User: What surface does the binder cover on this DUF2007 domain-containing protein from unclassified Porticoccaceae?

The target, possibly one domain of the protein: MIEVYRGSDYFEAQLLKGLMEQDGLQVFLHGAALQGGLGEVPALGHLSIAVNDADGDLAGEIIRAYERGDFSLGDD

The starting antibody Fv: VH: QVQLQQWGAGLLKPSETLSLTCAVYGGSSRAYLVSWIRQPPGKGLEWIGEIVYYGTANYNPSLKSRVTMSVDTSKNQFSLKVSSVTAADTAVYFCARLQLVPGVQQVWGKGTTVTVSS VL: QSVLTQPPSASGTPGQRVSISCSGSSSNIGVNLVWWYQQLPGTAPKLLIFNNNKRPSGVPDRFSGSKSGTSASLAISGLRSEDEADYYCAAWDNSLDKFVFGTGTKVTVL

Computed backbone of the complex, before any changes:
């Protein structure tokens, strides 16, 4: 398993998971446990997406396509 | 930028299927998902689920057996169906784009009131 | 049962500080980020706070959020009449596998 995404927005994470699943990938979305007390460790993305190691390159390509806007809504 | 407009049947009898539509205007440079949230009269908000633009949905497990979401990509229209309705399904139903991206705020529809008669 | 519990009401006079608690558990607030929504009468909810304590553009700095353990708090300083609304916390719950809104708090400006 390889982590391909980490972020703080649940809805963005679910969107990326859905795009990967649409392409046939097995996708694992995990919430990370918070550690530390008041002010000790800044919260860095609490959501991670992992895929099988063989799918890492395709998952990365899907994320980059998303970040470029290649999956724009509804243009016929 | 992005705007959401909602419509659908407002008055239903028990056992009927609720059907609502949410149209997305303004376009987006990124893919997005549409979430559905409902609010019974005088009560709080309940997340129903969400659907990715290309069709993968994630449903509230408590409602999953009765809920179907779909998208018509040719019209930028997202649909919610809730089968076998009862009075407990009476609520205002909202569609929303809840994901945050830099420079983009969440967008909510104005809501659609659905009443299931007793 | 409600997963995220809030007091049903809170009140203050103009200029006062009002705080709203949100009690959760180790499966939601304890491990996930907290969101706060404002709902003015007759309108859709509006995002007020995300990621525990971040304000979206356009939200005044008199709104602040904090989180400690399995609980979160929204504070409204310098209370104004336009702050009279319902307020909801929200978080993902890992055990229930769903997004959960709190029970809601009606803020009244006296």
């Amino acid at each position: 398993m390889i982590e391909v995404y980490r972020g703080s927005d649940y809805f963005e994470a679910q969107l990326l998971k859905g795009l990967m699943e649409q392409d046939g990938l097995q996708v694992f979305l995990h919430g990370a446990a918070l550690q530390g007390g008041l002010g000790e460790v800044p919260a860095l993305g609490h959501l991670s997406i992992a895929v099988n190691d063989a799918d890492g390159d395709l998952a990365g390509e899907i994320i980059r396509a998303y970040e470029r806007g290649d999956f724009s809504l509804g243009d016929d | 930028q992005v705007q959401l407009q909602q419509w659908g049947a407002g008055l239903l009898k028990p056992s009927e299927t609720l059907s609502l539509t949410c149209a997305v205007y303004g376009g987006s440079s990124r893919a997005y998902l549409v979430s559905w949230i409902r609010q019974p009269p005088g009560k709080g908000l309940e997340w129903i689920g969400e659907i990715v633009y290309y069709g993968t949905a994630n449903y509230n497990p408590s409602l999953k057996s009765r809920v179907t979401m779909s998208v018509d990509t040719s019209k930028n229209q997202f649909s919610l169906k809730v089968s076998s309705v009862t009075a407990a399904d009476t609520a205002v139903y909202f569609c929303a784009r809840l994901q945050l991206v830099p420079g983009v705020q969440q967008v909510w529809g104005k809501g659609t009131t659905v009443t299931v008669s007793s | 049962q409600s997963v995220l519990t809030q007091p049903p009401s809170a009140s203050g006079t103009p200029g006062q500080r009002v705080s709203i608690s949100c009690s959760g558990s180790s499966s939601n607030i304890g491990v996930n980020l907290v969101w706060w929504y404002q709902q003015l009468p007759g309108t859709a909810p509006k995002l007020l706070i995300f990621n525990n304590n971040k304000r979206p553009s356009g939200v005044p700095d008199r709104f602040s959020g904090s989180k400690s353990g399995t609980s979160a708090s929204l504070a409204i300083s310098g209370l104004r009449s336009e702050d009279e609304a319902d307020y909801y916390c929200a978080a993902w719950d890992n055990s229930l596998d769903k997004f959960v809104f709190g029970t809601g708090t009606k803020v009244t400006v006296l």

Advisor: The site is mostly helical, spanning target Ser8 to Gln22 and patches around Ala33, His46 and Tyr66. All structures and binding outcomes here come from computational prediction, not measurement.

Binder residues are marked HC (heavy chain) or LC (light chain), and unmarked residues are the target's. Numbering is sequential along each chain. Each design is compared with the template, the best design so far.

User: Does the design with HC Ser29 to His and HC Val101 to Lys outperform the start?

Advisor: It does, by a large predicted margin, and becomes the template. The starting Fv cannot be placed reliably on the target, whereas now HC Lys101 rests against Tyr66 and HC His29 grazes Ser72. Lysine's long carbon chain may suit the aromatic ring, but neither replacement can be credited alone.

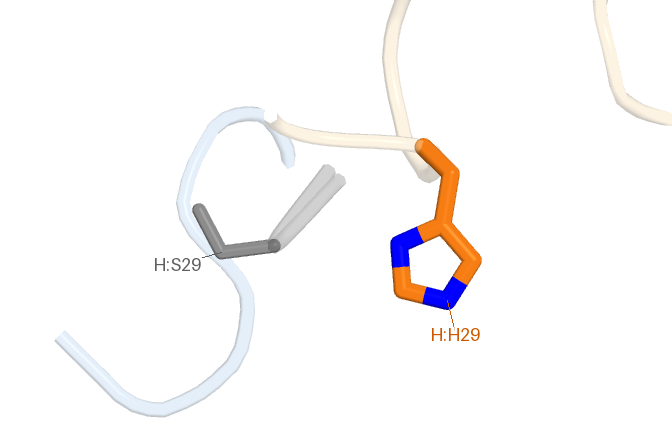
HC Ser29 to His, old binder overlaid on the new pose, with the old side chain gray, the new orange, and no target residue (otherwise blue) near enough to draw. The close-ups each come from a single predicted structure, whose polar contacts are dashed; the text follows the consensus of the predictions, so the two can differ.

User: With HC Asn58 to Tyr and LC Ser95 to Gly, is the binder a weaker or stronger partner?

Advisor: Much weaker, the prediction suggests. HC Asn58 hydrogen-bonds to Tyr10, while the larger tyrosine reaches Gln14, Gly18 and Glu21 instead. LC Gly95 gives up a faint touch on Ala33. The binder shifts, separating HC Glu50 from Tyr10 and HC Leu100 from Leu15, so the new contacts may displace more useful ones.

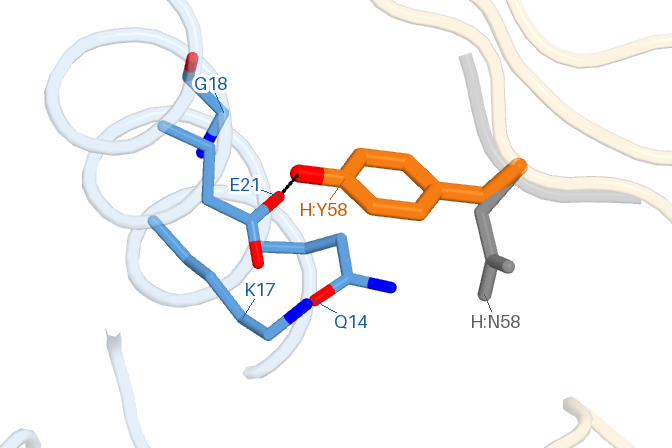
HC Asn58 to Tyr near Gln14, Gly18 and Glu21, with the old binder overlaid on the new pose.

User: Would HC Tyr54 to Gly with LC Phe99 to Tyr hurt binding?

Advisor: Yes, it's predicted to hurt badly. The HC Tyr54 ring covers Leu19 and Gln22, whereas glycine only brushes Gln22. Either ring at LC 99 meets Phe11. The binder moves, gaining contacts along the helix but pulling HC Leu100 off Phe11 and Glu12, which may be the greater cost.

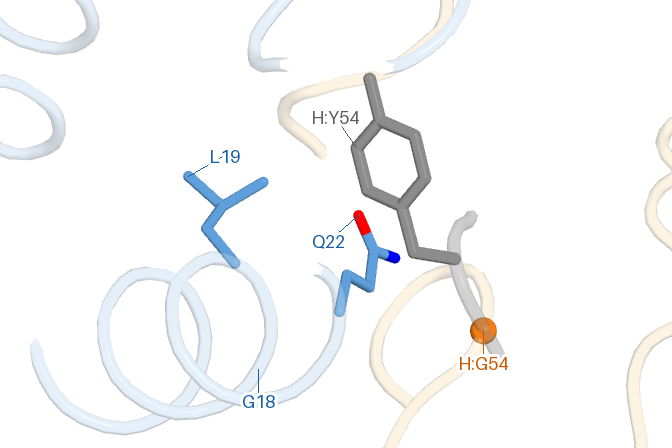
HC Tyr54 to Gly beside Gly18, Leu19 and Gln22.

User: Do HC Pro102 to Ala and LC Leu33 to Ala make the binder stick better?

Advisor: No, predicted binding stays roughly where it was, and the template stands. Neither residue at HC 102 holds a lasting contact. LC 33 trades leucine's packing against Ser8 and Asp9 for a backbone-to-backbone hydrogen bond with Ser8, perhaps an even exchange.

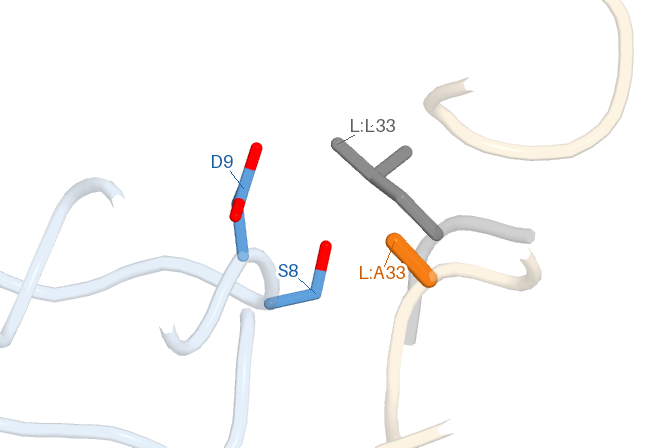
LC Leu33 to Ala beside Ser8 and Asp9.

User: Is it correct that HC Thr56 to Ser with LC Leu33 to Gly beats the template?

Advisor: No, computed performance is on par, so neither is kept. Serine retains the hydroxyl at HC 56, still bonding to Glu21 and now also to Lys17. LC Gly33 makes the same backbone bond to Ser8 as alanine, suggesting that leucine's bulk is dispensable here.

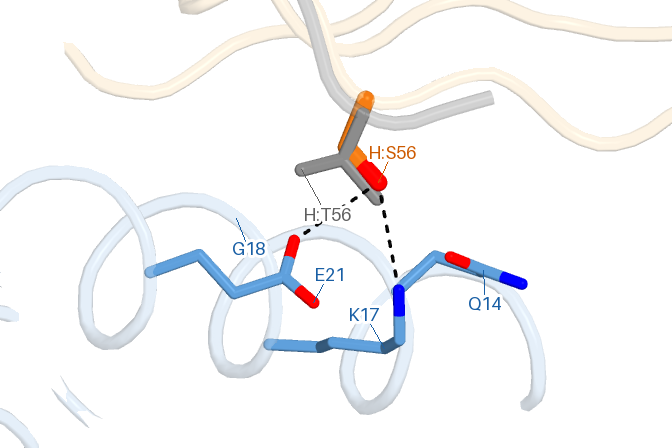
HC Thr56 to Ser near Lys17, Gly18 and Glu21.

User: Do HC Leu33 to Ile and HC Leu100 to His give a weaker or stronger partner?

Advisor: A far weaker one, as modelled. HC Leu100 nestles against Phe11, Glu12 and Leu15, while the more polar histidine finds no stable partner. In the shifted pose, HC 33 keeps Leu15 but swaps Phe11 for Gln14. Uncovering this largely hydrophobic patch is a plausible cause.

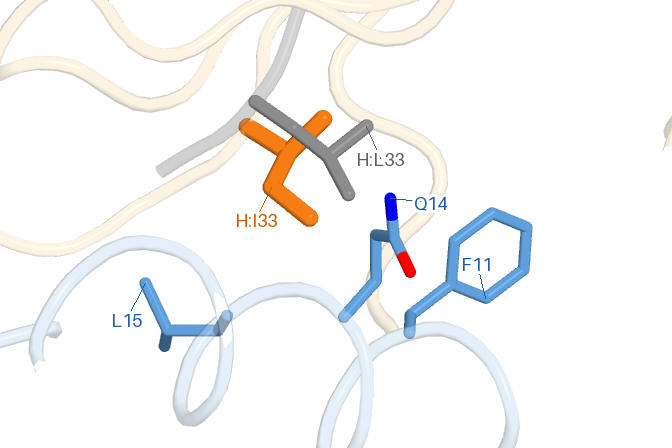
HC Leu33 to Ile beside Phe11, Gln14 and Leu15.

User: Would HC Glu50 to Arg with HC Leu100 to Phe loosen the binder's hold?

Advisor: Yes, it's predicted to hurt severely, leaving no reliable placement. In the template, HC Glu50 hydrogen-bonds to Tyr10 and lies against Phe11, which HC Leu100 also covers. Charge reversal or added bulk could disrupt that fit, but the two replacements cannot be separated.

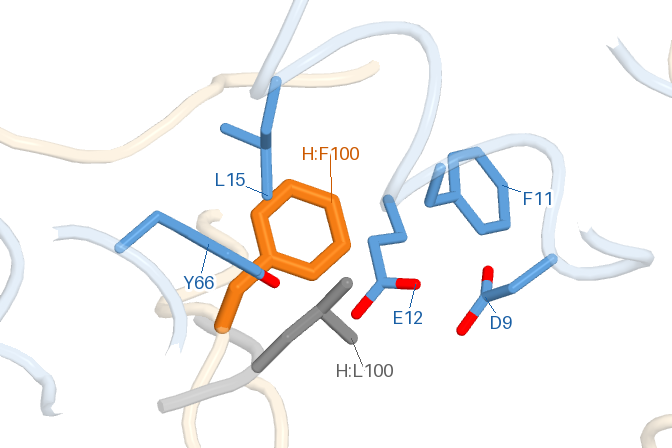
HC Leu100 to Phe near Phe11, Glu12 and Leu15, with the variant overlaid on the template's pose.

User: Does pairing LC Asn32 to Leu with LC Leu33 to Asp improve binding?

Advisor: Yes, predicted binding improves, and this becomes the template. Where asparagine only skims Ser8, LC Leu32 fits against Ser8 and the hydrophobic Leu47. LC Asp33 makes the backbone bond to Ser8 and adds further hydrogen bonding there, apparently tolerating the like charge of nearby Asp9. Elsewhere, LC Asn51 now bonds to Asp9, and LC Asn94 to the Ala32 backbone.

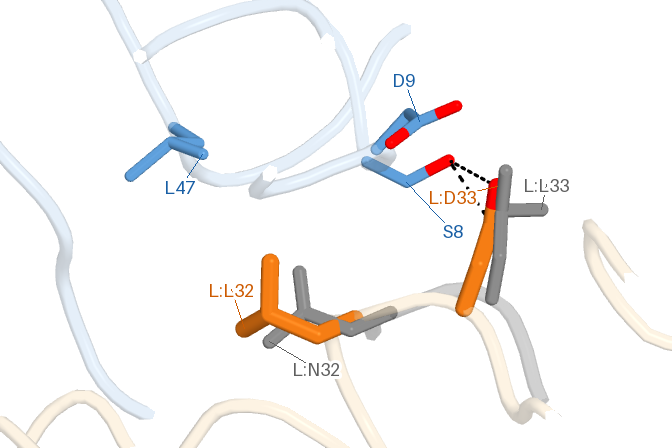
LC Asn32 to Leu and LC Leu33 to Asp beside Ser8, Asp9 and Leu47.

User: Does HC Leu33 to Ile with HC Asn58 to His outperform this template?

Advisor: No, it is predicted to be on par, so the template stays. Isoleucine preserves the contacts with Phe11 and Leu15, and histidine keeps the Tyr10 hydrogen bond while also reaching Gln14. Tolerance of HC Ile33 here points to HC His100 as the likelier problem in their earlier pairing.

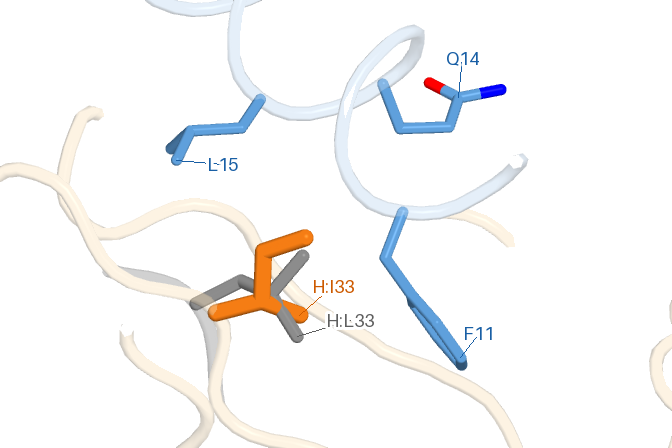
HC Leu33 to Ile with Phe11, Gln14 and Leu15.

User: Is the design with HC Lys101 to His and LC Asp33 to Gly weaker or stronger?

Advisor: Much weaker, it appears from the prediction. HC His101 stays against Tyr66 and bonds to its backbone, but LC Gly33 lets go of Ser8. As the binder shifts, LC Val31 loses His46, LC Leu32 loses Ser8 and LC Asn51 loses Asp9, suggesting that the aspartate helps seat the light chain.

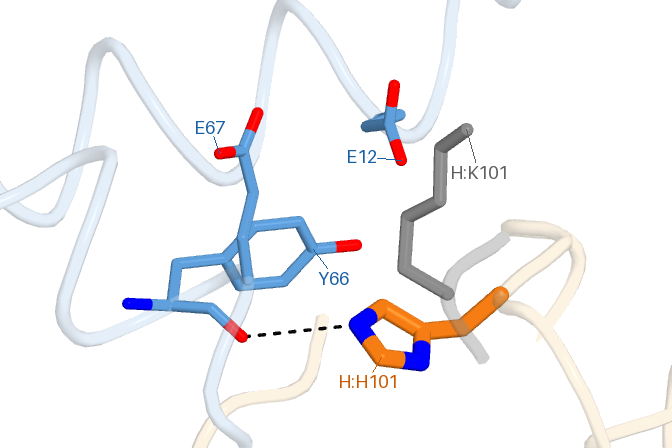
HC Lys101 to His near Glu12, Tyr66 and Glu67, with the old binder overlaid on the new pose.

User: Would HC Thr56 to Ser with LC Asp33 to Gly hurt?

Advisor: Yes, a large loss is predicted. HC Ser56 keeps the Glu21 bond, yet the pose shifts and the same light-chain contacts disappear, implicating the glycine. Glycine is an acceptable substitute for LC Leu33 in the earlier template, so its cost probably depends on what it replaces and on its neighbor at LC 32.

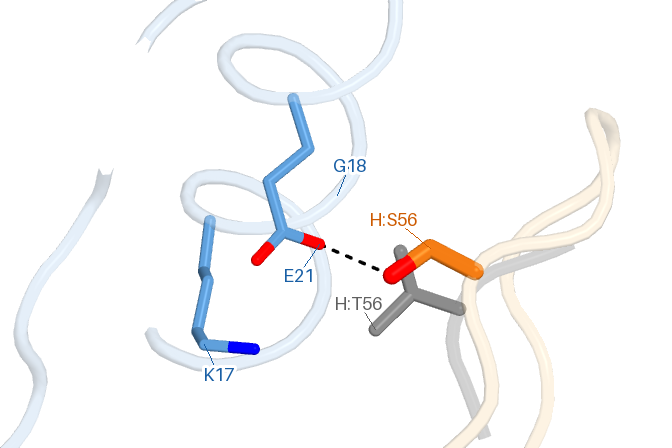
HC Thr56 to Ser beside Lys17, Gly18 and Glu21.

User: Do HC Leu33 to Trp and LC Val31 to Leu help the binder stick?

Advisor: No, they make computed binding far worse. Tryptophan keeps Phe11 and Leu15 and adds Gln14, while LC 31 moves from Leu34 and His46 to Gly45. The binder is displaced, taking HC Val52 off Leu15 and breaking the LC Asn94 bond to Ala32. Either larger side chain may crowd its site.

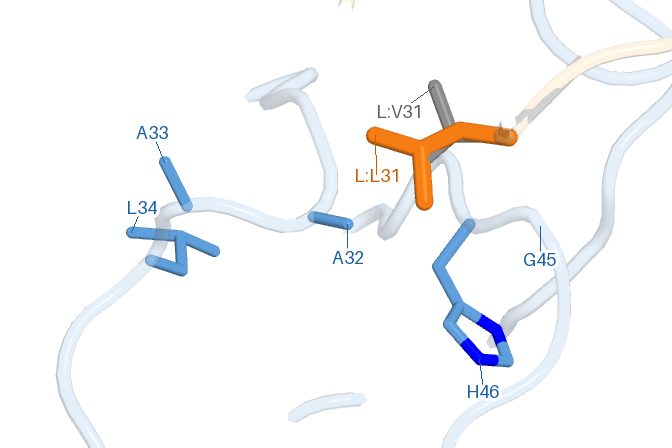
LC Val31 to Leu near Leu34, Gly45 and His46.

User: Is it fair to say that HC Ala57 to Thr with LC Phe99 to Tyr outperforms the template?

Advisor: Yes, it does in the prediction, and both are carried forward. HC Thr57 lightly touches Gln14, where alanine has no steady partner. LC Tyr99 extends the ring's contact from Phe11 to include Tyr10, and HC Val52 gains Gln14. Fuller coverage of this end of the helix may explain the gain.

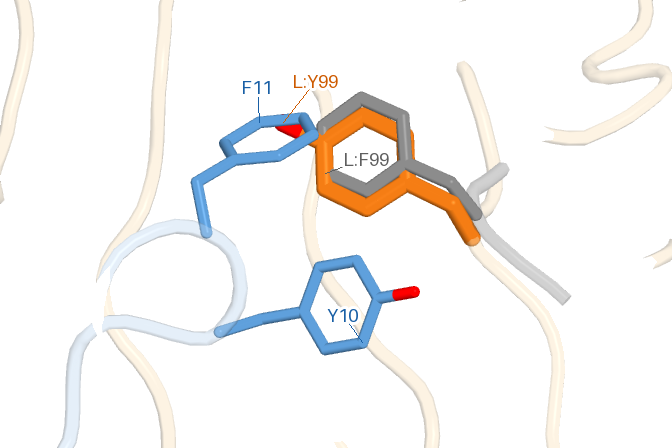
LC Phe99 to Tyr beside Tyr10 and Phe11.

User: Do HC Tyr54 to Gly and HC Thr56 to Ser make a weaker or stronger partner?

Advisor: Apparently neither, as modelled, so the template is unchanged. Glycine again gives up Leu19 and most contact with Gln22. Serine loses Gly18 but holds Glu21, and HC His29 gains Phe71. This design contains both HC Gly54 and LC Tyr99, the pair that fares badly in an earlier template, so that loss seems to depend on the surrounding sequence.

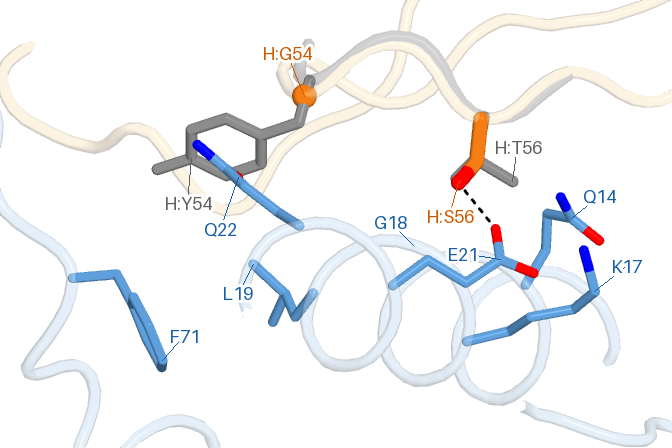
HC Tyr54 to Gly and HC Thr56 to Ser near Gly18, Leu19, Glu21 and Gln22.

User: Would HC Leu98 to Phe with LC Leu32 to Val hurt binding?

Advisor: Yes, it's predicted to hurt. Either residue at HC 98 meets Phe11, while the shorter LC Val32 keeps Leu47 but no longer reaches Ser8. That lost reach is a plausible cause, though the bulkier phenylalanine could contribute.

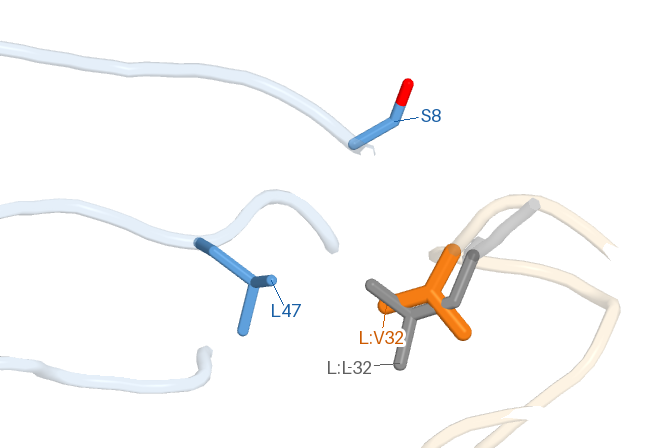
LC Leu32 to Val beside Ser8 and Leu47.

User: Do LC Ser27 to Gly and LC Tyr99 to Phe make it stick better?

Advisor: No, expected binding stays about level, and neither is adopted. LC 27 loses a glancing contact with Ala33, and LC Phe99 keeps Phe11 but drops Tyr10. The tyrosine hydroxyl thus looks optional, which cautions against crediting it alone for the earlier gain.

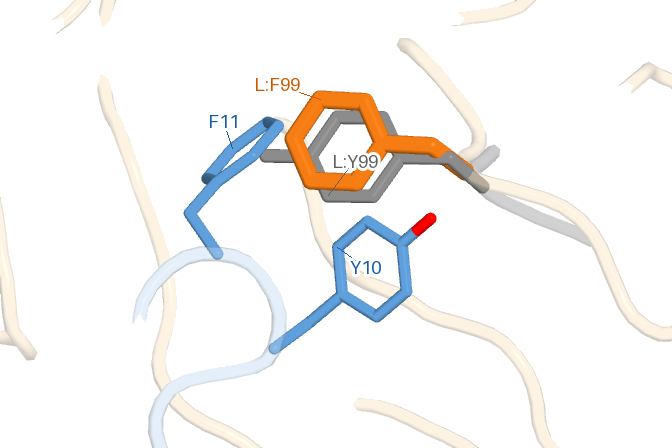
LC Tyr99 to Phe beside Tyr10 and Phe11.

User: Does HC Lys101 to Tyr with LC Asp33 to Tyr surpass the template?

Advisor: No, it is predicted to underperform greatly, with no dependable pose. In the template, HC Lys101 lies against Tyr66 and Phe71, and LC Asp33 bonds to Ser8. Bulky rings may not fit one or both sites, but there are no new contacts to show which.

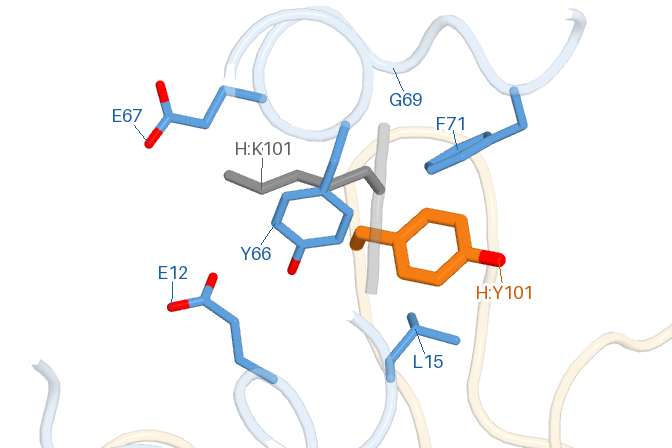
HC Lys101 to Tyr near Tyr66 and Phe71, with the variant overlaid on the template's pose.

User: With HC Tyr54 to Ile and LC Asn94 to Thr, is the binder weaker or stronger?

Advisor: Far weaker, by prediction. Isoleucine keeps Gln22 but loses Leu19. LC Asn94 sits against Gly31 and Ala33, whereas threonine scarcely reaches Gly31. HC Thr56 also loses Glu21, HC Leu100 loses Leu15 and LC Tyr99 loses Tyr10. Since glycine can be tolerated at HC 54, the missing ring alone is an unlikely cause. Both newcomers branch near the backbone, and either may fit poorly.

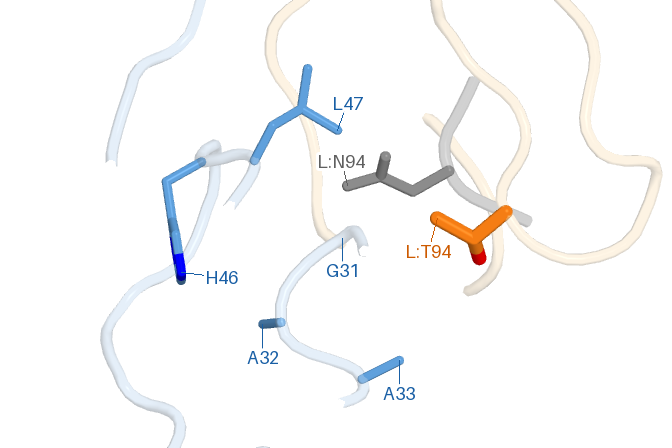
LC Asn94 to Thr near Gly31, Ala32 and Ala33.

User: Which design is best overall?

Advisor: The one carrying HC His29, HC Thr57, HC Lys101, LC Leu32, LC Asp33 and LC Tyr99, which is predicted to bind far better than the start.

Its sequence: VH: QVQLQQWGAGLLKPSETLSLTCAVYGGSHRAYLVSWIRQPPGKGLEWIGEIVYYGTTNYNPSLKSRVTMSVDTSKNQFSLKVSSVTAADTAVYFCARLQLKPGVQQVWGKGTTVTVSS VL: QSVLTQPPSASGTPGQRVSISCSGSSSNIGVLDVWWYQQLPGTAPKLLIFNNNKRPSGVPDRFSGSKSGTSASLAISGLRSEDEADYYCAAWDNSLDKYVFGTGTKVTVL

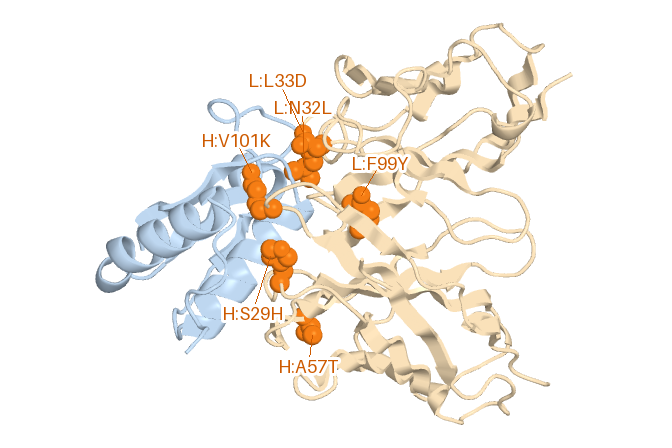
The final complex, target pale blue and binder pale orange, with side chains that differ from the start as orange spheres.

User: What does this target want from a binder?

Advisor: The predictions favor a close hydrophobic cover over Tyr10, Phe11 and Leu15. It comes from leucine at HC 98 and HC 100, leucine or isoleucine at HC 33, HC Val52, and the rings of LC Trp35, LC Trp92 and tyrosine or phenylalanine at LC 99. Polar partners border it: HC Glu50 and asparagine or histidine at HC 58 for Tyr10, and a small hydroxyl side chain at HC 56 for Glu21.

Around that center, they favor HC Lys101 along Tyr66 and Phe71, LC Leu32 spanning Ser8 and Leu47, LC Asp33 bonded to Ser8, and LC Asn94 against Gly31 and Ala33.

They disfavor designs that trade LC Asp33 for glycine or tyrosine, put a ring at HC 100, reverse the charge at HC 50, or bring in bulk that shifts the pose, even when it adds contacts. Because the replacements come in pairs, these preferences for single positions remain inferences.